# 5-Hydroxyisourate Hydrolase and a Nanobody, Side Chain by Side Chain

The target is bacterial 5-hydroxyisourate hydrolase.

Target sequence: MRNPILILLILFSTFIQAQEKYQLSSHILDISQGKPAPNVKIALSKQDKNQNWVLIDEKYTDNNGRIKDFLKEESNKNNNGVYKLTFYITPYFEKLKQKTFYPFIEVVFEIKDNQHYHIPITLSPYGYSTYRGN

Starting nanobody, numbered sequentially like the target: QVQLVESGGGLVQAGGSLRLSCAASGSSVANADMGWYRQAPGKQRELVATIFINGNTIYADSVKGRFTISRDNAKNTVYLQMNSLKPEDTAVYYCRHLDLSSEDPYFYWGQGTQVTVSS

Structure prediction before any mutation:
């Protein structure tokens, strides 16, 4: 870097990007296979004032069964509200040639502070579980 | 680091019973979803039973009514009671730990214990 003002602006821009934070993550752990569940679509919806669901994001789990980047944090607002994650698990089990009881799974939860939320599920053709850890 | 040690396997006649044990260290069985899996020669590993942190259980259809998963928090141990054993239950049985409250949940596996059911 040959210009100290340019170096500072570049570092500041990099610092802002490095501080980009997400308040919500999810994880799918397939207990029938004993493996994470990759390439599963998860939709994030927020409840509006009329109690309707508005889709705000839609992503696929990575090779480790995770989505880390739901619900971007922004300094001029909070993300408080009632949310729903929809786990579209049927195509996943169809690739495994397994039948499932569930066409999809919905998990409704409320964000009411600035803490990080991690909403995982365990998954089998016959049951699922979820709970928030600390 | 979670470590799991299975025991209680062996050779048993069809119709007999065995109890498998899984002793855990490095984590409490009370704070995790615990499970038993099995793998027969030439087959994929399959879920046998799970006991969730809240105490609810699920079982594979092939073992419902014959097998029971339980845990003893004081001994930090999970059990699989296997009754009315059949030759098709012959497999290596693995204990599995999963702490879903972790920010990075991971499956931990024991080394396995052999169960052989003779006709």
């Amino acid at each position: 870097m040959r210009n100290p003002i340019l170096i500072l602006l570049i570092l500041f821009s990099t610092f802002i990007q490095a501080q980009e934070k997400y308040q919500l993550s999810s994880h799918i752990l397939d207990i029938s296979q004993g493996k994470p569940a990759p390439n599963v679509k998860i939709a994030l919806s927020k409840q509006d004032k009329n109690q309707n669901w508005v889709l705000i994001d839609e992503k696929y789990t990575d090779n480790n069964g995770r989505i880390k980047d739901f619900l971007k944090e922004e300094s001029n607002k909070n993300n408080n509200g009632v949310y729903k994650l929809t786990f579209y698990i049927t195509p996943y089990f169809e690739k495994l040639k397994q039948k499932t009881f569930y066409p999809f799974i919905e998990v409704v939860f409320e964000i009411k502070d600035n803490q990080h939320y991690h909403i995982p599920i365990t998954l089998s053709p016959y049951g699922y579980s979820t709970y928030r850890g600390n | 680091q979670v470590q799991l040690v299975e025991s209680g396997g062996g050779l048993v006649q069809a119709g007999g019973s065995l109890r498998l044990s899984c002793a855990a260290s490095g984590s409490s069985v009370a704070n995790a979803d615990m499970g038993w899996y099995r793998q027969a020669p030439g087959k994929q590993r399959e879920l046998v039973a799970t006991i969730f942190i809240n105490g609810n259980t699920i079982y594979a259809d092939s073992v419902k009514g014959r097998f029971t998963i339980s845990r003893d928090n004081a001994k930090n141990t999970v059990y699989l009671q296997m009754n009315s054993l059949k030759p098709e239950d012959t497999a290596v049985y693995y204990c599995r730990h999963l702490d879903l409250s972790s920010e990075d949940p991971y499956f931990y596996w024991g080394q396995g214990t052999q169960v052989t059911v003779s006709s």

Every structure here, and every change in binding, was computed rather than measured.

## CDR3 and CDR1 beside the target's C-terminal loop

The first candidate carried two CDR3 mutations, Ser101Tyr and Ser102Gly. In the starting design, which was the first running best, Ser101 lightly touched target Tyr131, Gly133 and Asn134, and Ser102 grazed His118. Ser101Tyr with Ser102Gly / the target: unfavorable, by prediction. The running best stayed as it was. The model gave no reliable placement for the new side chains. Tyrosine is much bulkier than serine and may have crowded the loop.

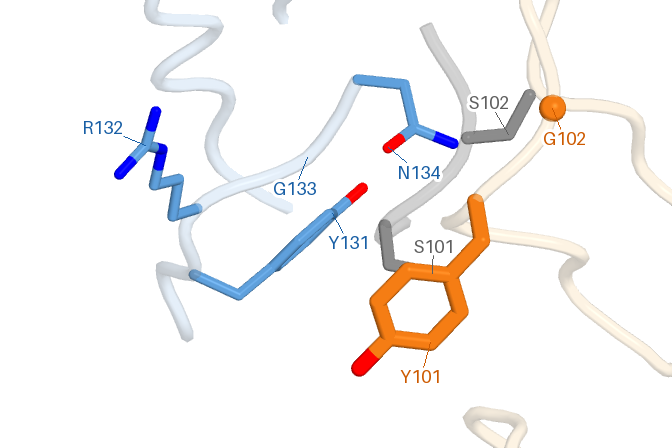
Ser101Tyr and Ser102Gly near target Tyr131, Arg132, Gly133 and Asn134, with the old side chains gray, the new ones orange and the target's residues blue. Here and below, any dashes link polar atoms that lie close in one sampled model; only those that persist from model to model count as bonds in the text.

The next candidate paired Asp33Trp in CDR1 with Leu100Met in CDR3. Asp33 made slight contact with target Thr122, Ser129 and Tyr131. Leu100 packed against Leu29, Pro120, Thr122 and Tyr131, and its backbone hydrogen-bonded to Tyr131. The Asp33Trp, Leu100Met variant showed reduced predicted binding to the target, and it was dropped. Its pose was too uncertain to read new contacts from. Tryptophan lacks aspartate's charge and is far larger, which may have suited this partly polar spot poorly.

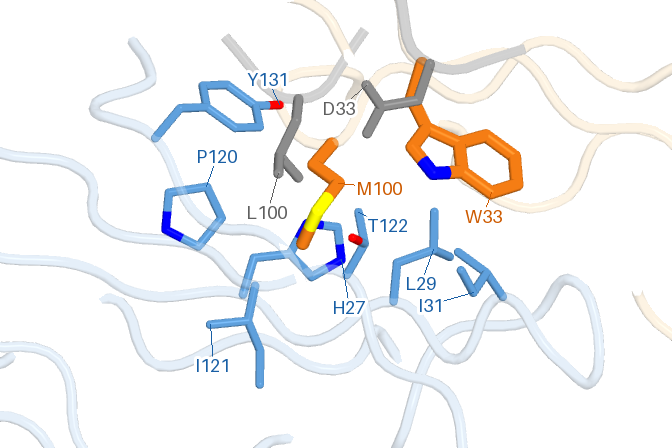
Leu100Met and Asp33Trp near target Leu29, Pro120, Thr122 and Tyr131.

## Phe107, Phe52 and the strand edge

Here Phe52Gln in CDR2 came together with Phe107Tyr in CDR3. Phe52 packed on target Ile31 and Ser129, and Phe107 lay against Leu29, Gly34 and Lys35. Phe52Gln and Phe107Tyr on the binder: predicted binding down vs. the running best, which was kept. No dependable pose emerged. Polar glutamine probably suited greasy Ile31 less well than phenylalanine did, though the pairing hides each mutation's share.

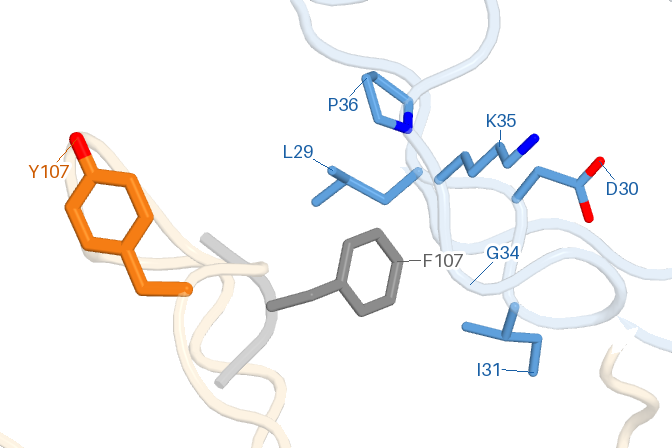
Phe107Tyr, laid onto the earlier design's pose, near target Leu29, Gly34 and Lys35.

Another candidate joined Ser102Asn to Phe107Gly, both in CDR3. Ser102 still only brushed target His118, while Phe107 supplied its packing on Leu29, Gly34 and Lys35. Binding of the binder after Ser102Asn and Phe107Gly was predicted to be worse than that of the running best, so neither was carried forward. The new contacts could not be modelled with confidence. Glycine has no side chain to replace the aromatic ring, a likely part of the loss.

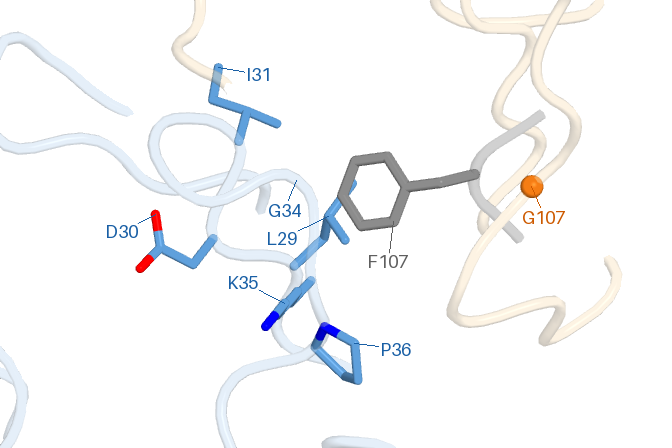
Phe107Gly near target Leu29, Gly34 and Lys35.

## Positions 33 and 101

Asp33Glu in CDR1 was then combined with Ser101Leu in CDR3. Asp33 lightly touched target Thr122, Ser129 and Tyr131; Ser101 did the same with Tyr131, Gly133 and Asn134. My guess, from the prediction, is that Asp33Glu with Ser101Leu leaves binding about unchanged. The running best was retained. In the model, Glu33 hydrogen-bonded to Thr122 and Ser129 and packed on Thr122, while the backbone of Leu101 hydrogen-bonded to Asn134. Glutamate's extra length may explain its firmer contacts, but these did not translate into a predicted gain.

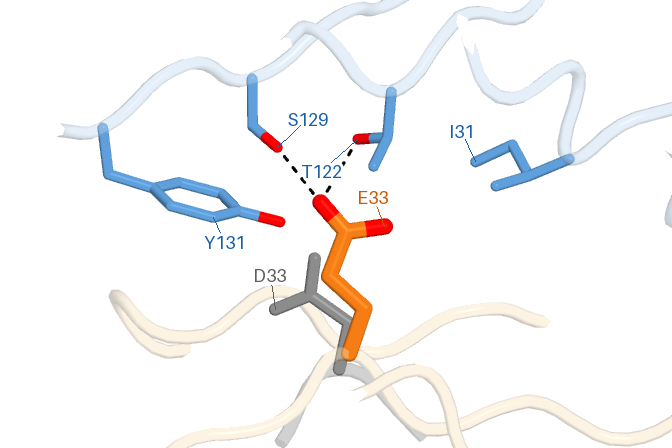
Asp33Glu near target Thr122, Ser129 and Tyr131.

## CDR2 and the later half of CDR3

Thr50Ser in CDR2 came next, alongside Phe107Tyr in CDR3. Thr50 barely met target Ile31; Phe107 packed on Leu29, Gly34 and Lys35. Thr50Ser and Phe107Tyr vs. the running best: weaker, by prediction. The running best did not change. Once more the complex was not placed confidently. Tyrosine keeps the aromatic ring but adds a polar hydroxyl, which may sit badly among these contacts.

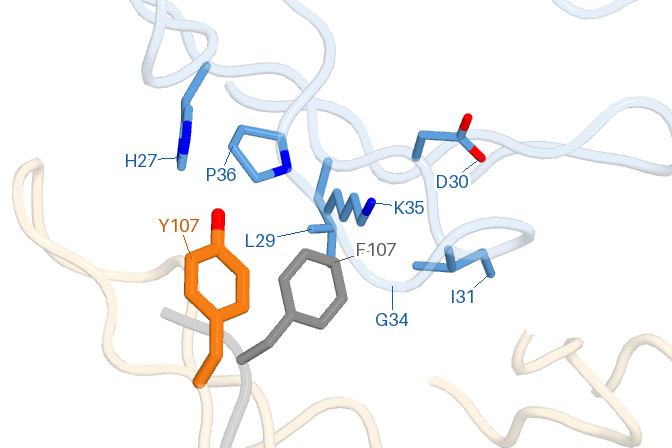
Phe107Tyr near target Leu29, Gly34 and Lys35.

The following candidate held Phe52Gln in CDR2 and Pro105Leu in CDR3. Phe52 packed on target Ile31 and Ser129, and Pro105 on His27 and Leu29. Phe52Gln with Pro105Leu / the target: predicted unfavorable. Both mutations were set aside. With no trustworthy pose, the contacts cannot assign blame. Glutamine's polarity beside Ile31 is again a plausible contributor.

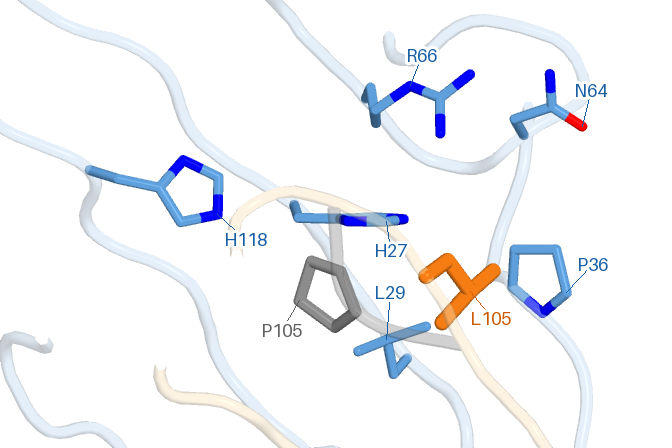
Pro105Leu, laid onto the earlier design's pose, near target His27, Leu29 and His118.

Ser102Gln and Phe107Asn, both in CDR3, formed the next pair. Ser102 made only slight contact with target His118, whereas Phe107 packed on Leu29, Gly34 and Lys35. The Ser102Gln, Phe107Asn variant showed reduced predicted binding to the target, leaving the running best in place. The modelled interface was again unclear. Asparagine is smaller and more polar than phenylalanine, so it would be expected to cover Leu29 poorly.

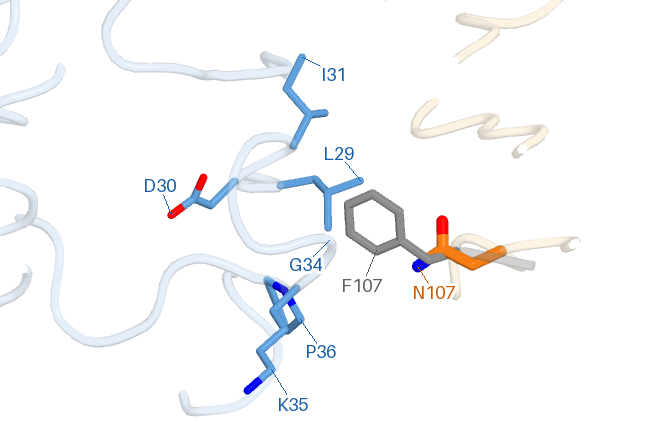
Phe107Asn near target Leu29, Gly34 and Lys35.

Thr50Asn in CDR2 was next joined by Pro105Asn in CDR3. Thr50 just reached target Ile31, and Pro105 packed on His27 and Leu29. Thr50Asn and Pro105Asn on the binder: predicted binding up vs. the running best. This candidate became the new running best. Asn50 now packed on Ile31. Asn105 kept the packing on His27 and Leu29 and added hydrogen bonds to His27 and His118. Nearby, binder Glu103 gained a hydrogen bond to His116 and packing on His118, while binder Asp104 lost its salt bridge with Arg66. Asparagine's polar side chain, which can hydrogen-bond to histidine as proline's cannot, may have helped, but the two mutations were not separated.

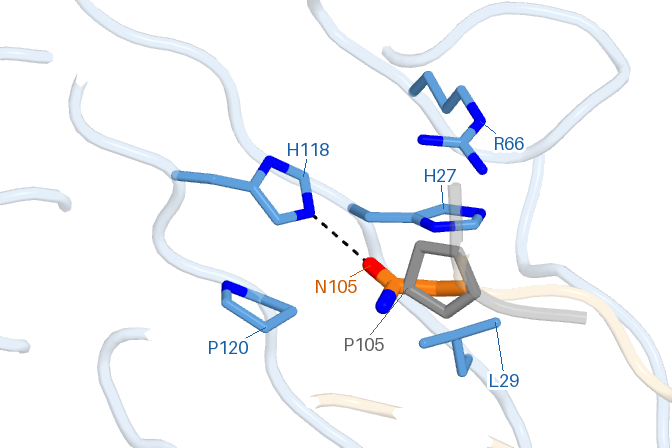
Pro105Asn near target His27, Leu29 and His118.

## Glu33, position 103 and the histidine patch

Onto that design went Asp33Glu in CDR1 and Glu103Thr in CDR3. Asp33 lightly touched target Thr122 and Ser129. Glu103 hydrogen-bonded to His116, packed on His118 and made a backbone hydrogen bond to Arg66. Binding of the binder after Asp33Glu and Glu103Thr was predicted to be better than that of the running best, and both were carried forward. Glu33 hydrogen-bonded to Thr122 and Tyr131 and packed on Thr122. Thr103 kept its backbone bond to Arg66 and its packing on His118 but gave up His116. Binder Leu98 also gained packing on Thr122. The longer acidic side chain at position 33 may have contributed, though its share is unresolved.

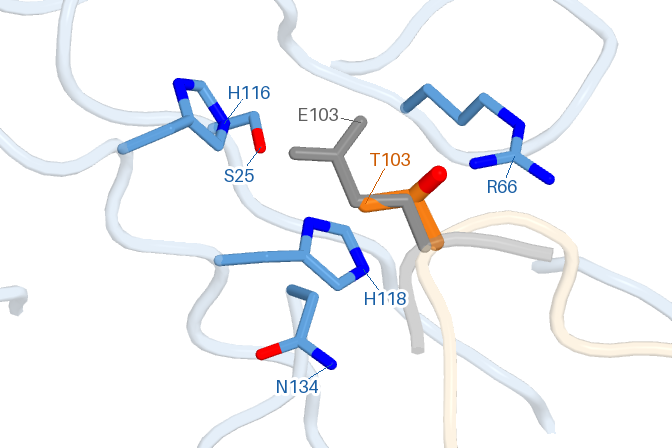
Glu103Thr near target Arg66, His116 and His118.

Thr103Glu was then paired with Asn105Pro, both in CDR3. Thr103 made a backbone hydrogen bond to target Arg66 and packed on His118; Asn105 hydrogen-bonded to His27 and His118 and packed on His27 and Leu29. My guess, following the prediction, is that Thr103Glu with Asn105Pro weakens binding. The running best stood. Glu103 kept only faint contact with His118 and Asn134, and Pro105 packed on His27 alone. Binder Asp104 regained its salt bridge with Arg66, evidently without compensating. Proline's lack of a side-chain hydrogen-bonding group probably contributed.

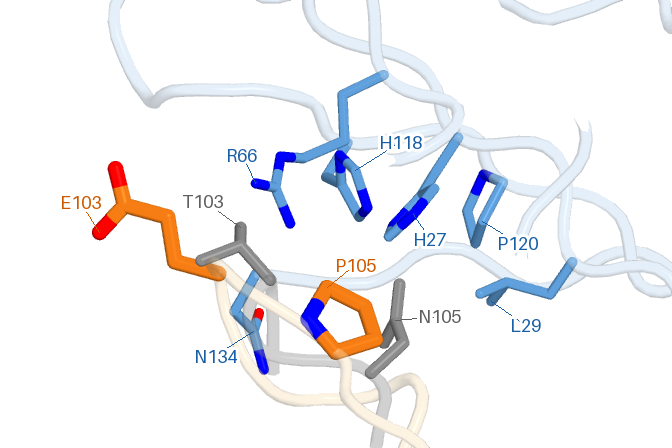
Asn105Pro and Thr103Glu near target His27, Leu29, Arg66 and His118.

## Position 101 against Tyr131

The next candidate combined Ser101Leu with Tyr106Lys in CDR3. Ser101 slightly touched target Asn134, and Tyr106 had no steady target contact. Ser101Leu and Tyr106Lys vs. the running best: stronger, by prediction. Both were kept in the new running best. Leu101 packed on Tyr131, while Lys106 still had no steady contact. Binder Glu33 also packed on Tyr131, Leu100 on Pro120, and the backbone of Asp104 hydrogen-bonded to Arg66; Leu98 lost its packing on Thr122. Leucine's larger nonpolar surface may suit the tyrosine ring, but any effect of Lys106 was not isolated.

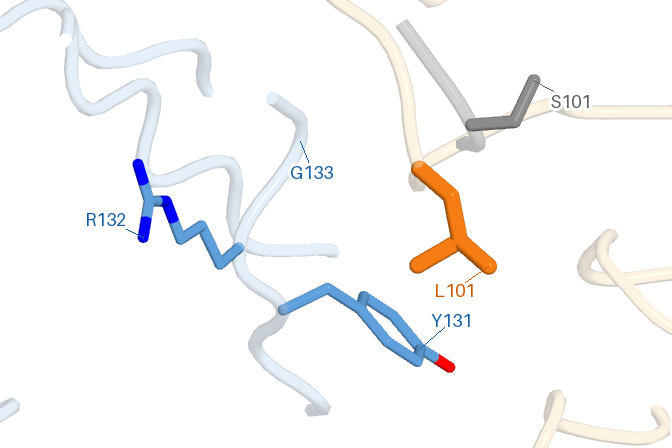
Ser101Leu near target Tyr131, Arg132 and Gly133.

## CDR2 and the hydrophobic core of CDR3

Phe52Tyr in CDR2 and Ser102Asp in CDR3 followed. Phe52 packed on target Ile31 and Ser129, and Ser102 grazed His118, Gly133 and Asn134. Phe52Tyr with Ser102Asp / the target: unfavorable, as predicted. The running best was unchanged. Tyr52 packed on Ser129 but no longer on Ile31, and Asp102 brushed only His118 and Asn134. Binder Glu33 gained a hydrogen bond to Ser129 but lost its packing on Tyr131. Tyrosine's added polarity may have fitted Ile31 less well.

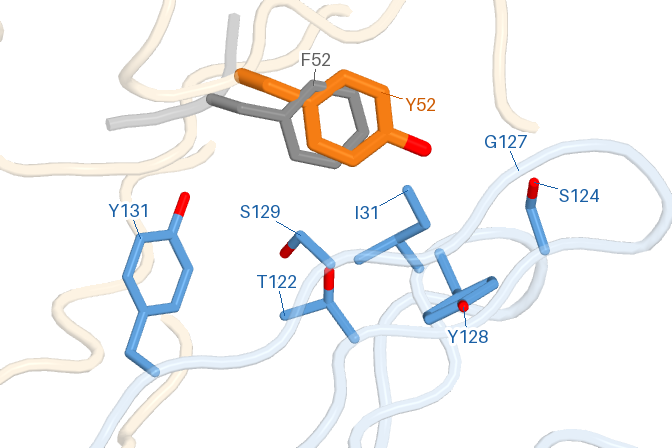
Phe52Tyr near target Ile31, Ser129 and Tyr131.

Leu98Ile and Leu100Pro changed two CDR3 leucines at once. Leu98 packed on target Leu29, and Leu100 on Pro120, Thr122 and Tyr131. The Leu98Ile, Leu100Pro variant showed greatly reduced predicted binding to the target, and was rejected. Ile98 only skimmed Leu29 and Ile31, and Pro100 packed on Tyr131 alone. Binder Phe52 gained packing on Tyr128, but Asp104 lost its backbone hydrogen bond to Arg66 and Asn105 its bond to His118. Proline's smaller, rigid ring may have both reduced packing and disturbed the loop.

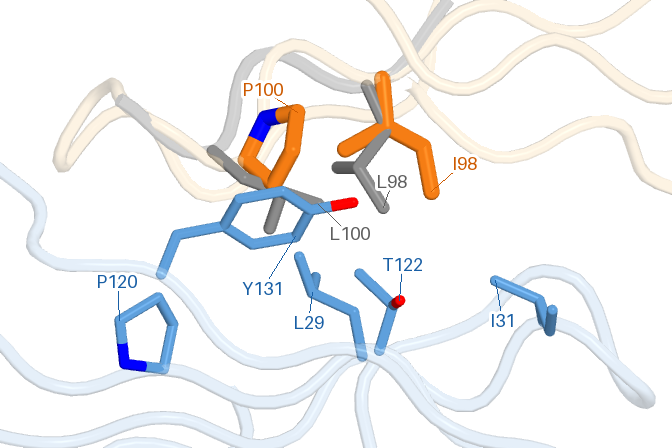
Leu100Pro and Leu98Ile near target Leu29, Pro120, Thr122 and Tyr131.

## The polar end of CDR3

Thr103Glu returned, this time with Asn105Asp. Thr103 made backbone hydrogen bonds to target Arg66 and Gly133 and packed on His118. Asn105 hydrogen-bonded to His27 and His118 and packed on His27 and Leu29. Thr103Glu and Asn105Asp on the binder: predicted binding far down vs. the running best, which remained. Asp105 kept those contacts and added a salt bridge with Arg66 and a backbone hydrogen bond to His27, yet Glu103 barely touched Arg66 and Asn134. Binder Glu33 lost its packing on Tyr131 and gained a hydrogen bond to Ser129, while Phe107 lost its packing on Pro36. The added negative charges may have been costly, but the contacts do not settle why the drop was so large.

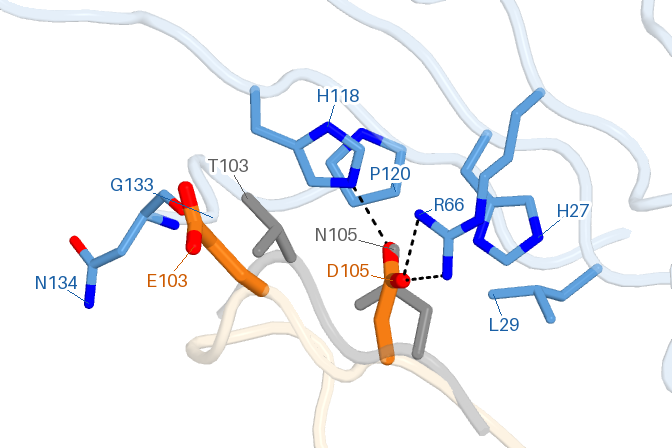
Asn105Asp and Thr103Glu near target His27, Arg66, His118 and Gly133.

## CDR1 and Leu100 together

Glu33Trp in CDR1 was tested with Leu100Phe in CDR3. Glu33 hydrogen-bonded to target Thr122 and Tyr131 and packed on both; Leu100 packed on Pro120, Thr122 and Tyr131. Binding of the binder after Glu33Trp and Leu100Phe was predicted to be far worse than that of the running best, so neither was adopted. The new side chains had no reliable modelled position. Both replacements are bulkier, and tryptophan cannot supply glutamate's charge, so either change could have contributed.

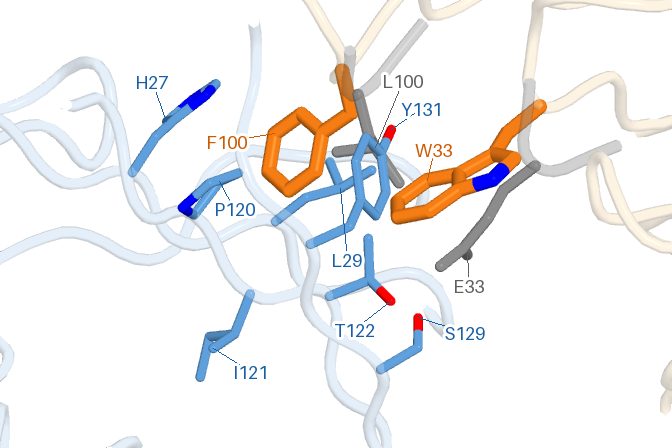
Leu100Phe and Glu33Trp near target Pro120, Thr122 and Tyr131.

Arg96Asp and Leu100Glu, both in CDR3, came next. Arg96 barely contacted target Ile31, while Leu100 packed on Pro120, Thr122 and Tyr131. My guess, given the prediction, is that Arg96Asp with Leu100Glu weakens binding severely. The running best held. No confident arrangement was available for the new contacts. A charged glutamate is a poor replacement for leucine's nonpolar packing, although Arg96Asp also reversed a charge nearby.

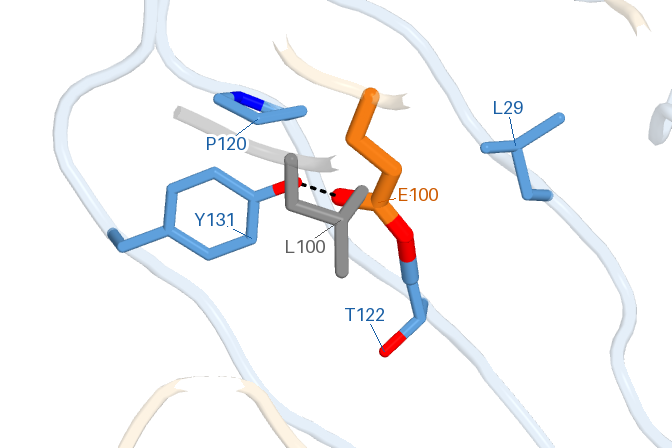
Leu100Glu near target Leu29, Pro120, Thr122 and Tyr131.

## Positions 59 and 102

The last candidate carried Tyr59Leu in CDR2 and Ser102Met in CDR3. Tyr59 had no steady target contact, and Ser102 lightly touched target His118, Gly133 and Asn134. Tyr59Leu and Ser102Met vs. the running best: weaker, by prediction. Neither was kept. Leu59 also lacked steady contact, and Met102 brushed His118 and Asn134. The backbone of binder Leu101 gained a hydrogen bond to Asn134, while Phe107 lost its packing on Pro36. These small shifts do not clearly explain the result.

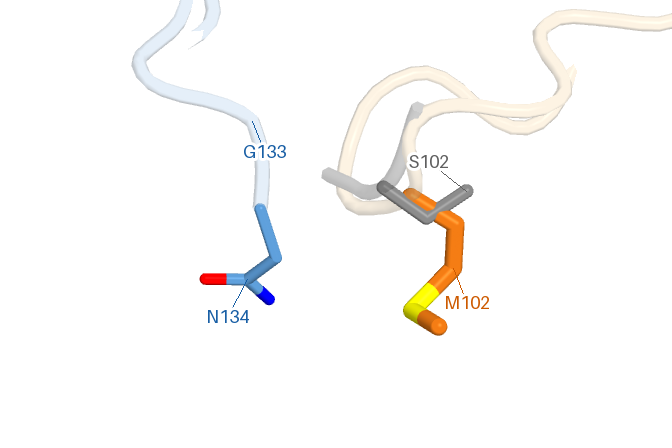
Ser102Met near target Gly133 and Asn134.

## The final interface

The overall best was therefore the candidate completed by Ser101Leu and Tyr106Lys, which also carried Asp33Glu, Thr50Asn, Glu103Thr and Pro105Asn. Its predicted binding was far better than the starting design's.

Final nanobody: QVQLVESGGGLVQAGGSLRLSCAASGSSVANAEMGWYRQAPGKQRELVANIFINGNTIYADSVKGRFTISRDNAKNTVYLQMNSLKPEDTAVYYCRHLDLLSTDNKFYWGQGTQVTVSS

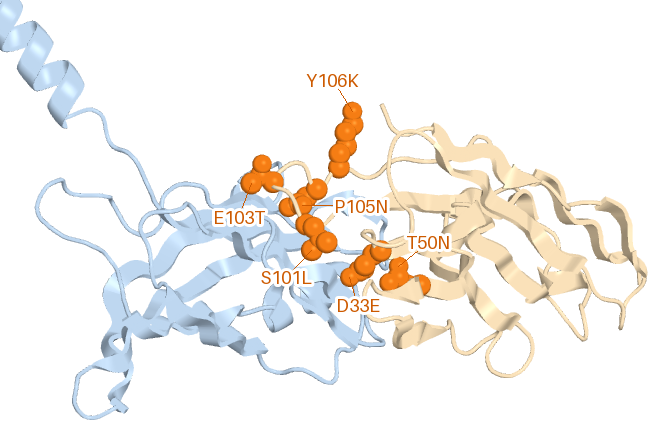
The whole final complex, with the target pale blue, the binder pale orange and the side chains that differ from the start shown as orange spheres.

## What this target wants from a binder

The predictions favor a nonpolar center ringed by selected polar contacts. At binder position 100, leucine meets target Pro120, Thr122 and Tyr131; methionine, proline, phenylalanine and glutamate all appeared in weaker candidates, though always with a partner mutation. Leu98 offers nonpolar packing on Leu29. Phenylalanine is favored at position 52, against Ile31 and Ser129, and at 107, against Leu29 and the Gly34 to Pro36 stretch. Polar replacements there, and glycine at 107, never accompanied a gain.

Around that center, position 33 appears to suit glutamate, which can hydrogen-bond to Thr122 and Tyr131, better than bulky tryptophan. Asparagine fits position 105, facing His27 and His118, and position 50, beside Ile31. Threonine at 103 keeps backbone contact with Arg66, and returning to glutamate there coincided with losses. Leucine at 101 can pack on Tyr131, but it helped only in one of its two pairings, so its value may depend on context.

What to avoid, on this evidence, is polarity or charge in the nonpolar center, bulk at position 33, and extra acid at 103 and 105 together. Substitutions at 102 never accompanied a gain, so serine is the cautious choice. Because the mutations came in pairs, these remain predicted preferences, not isolated effects.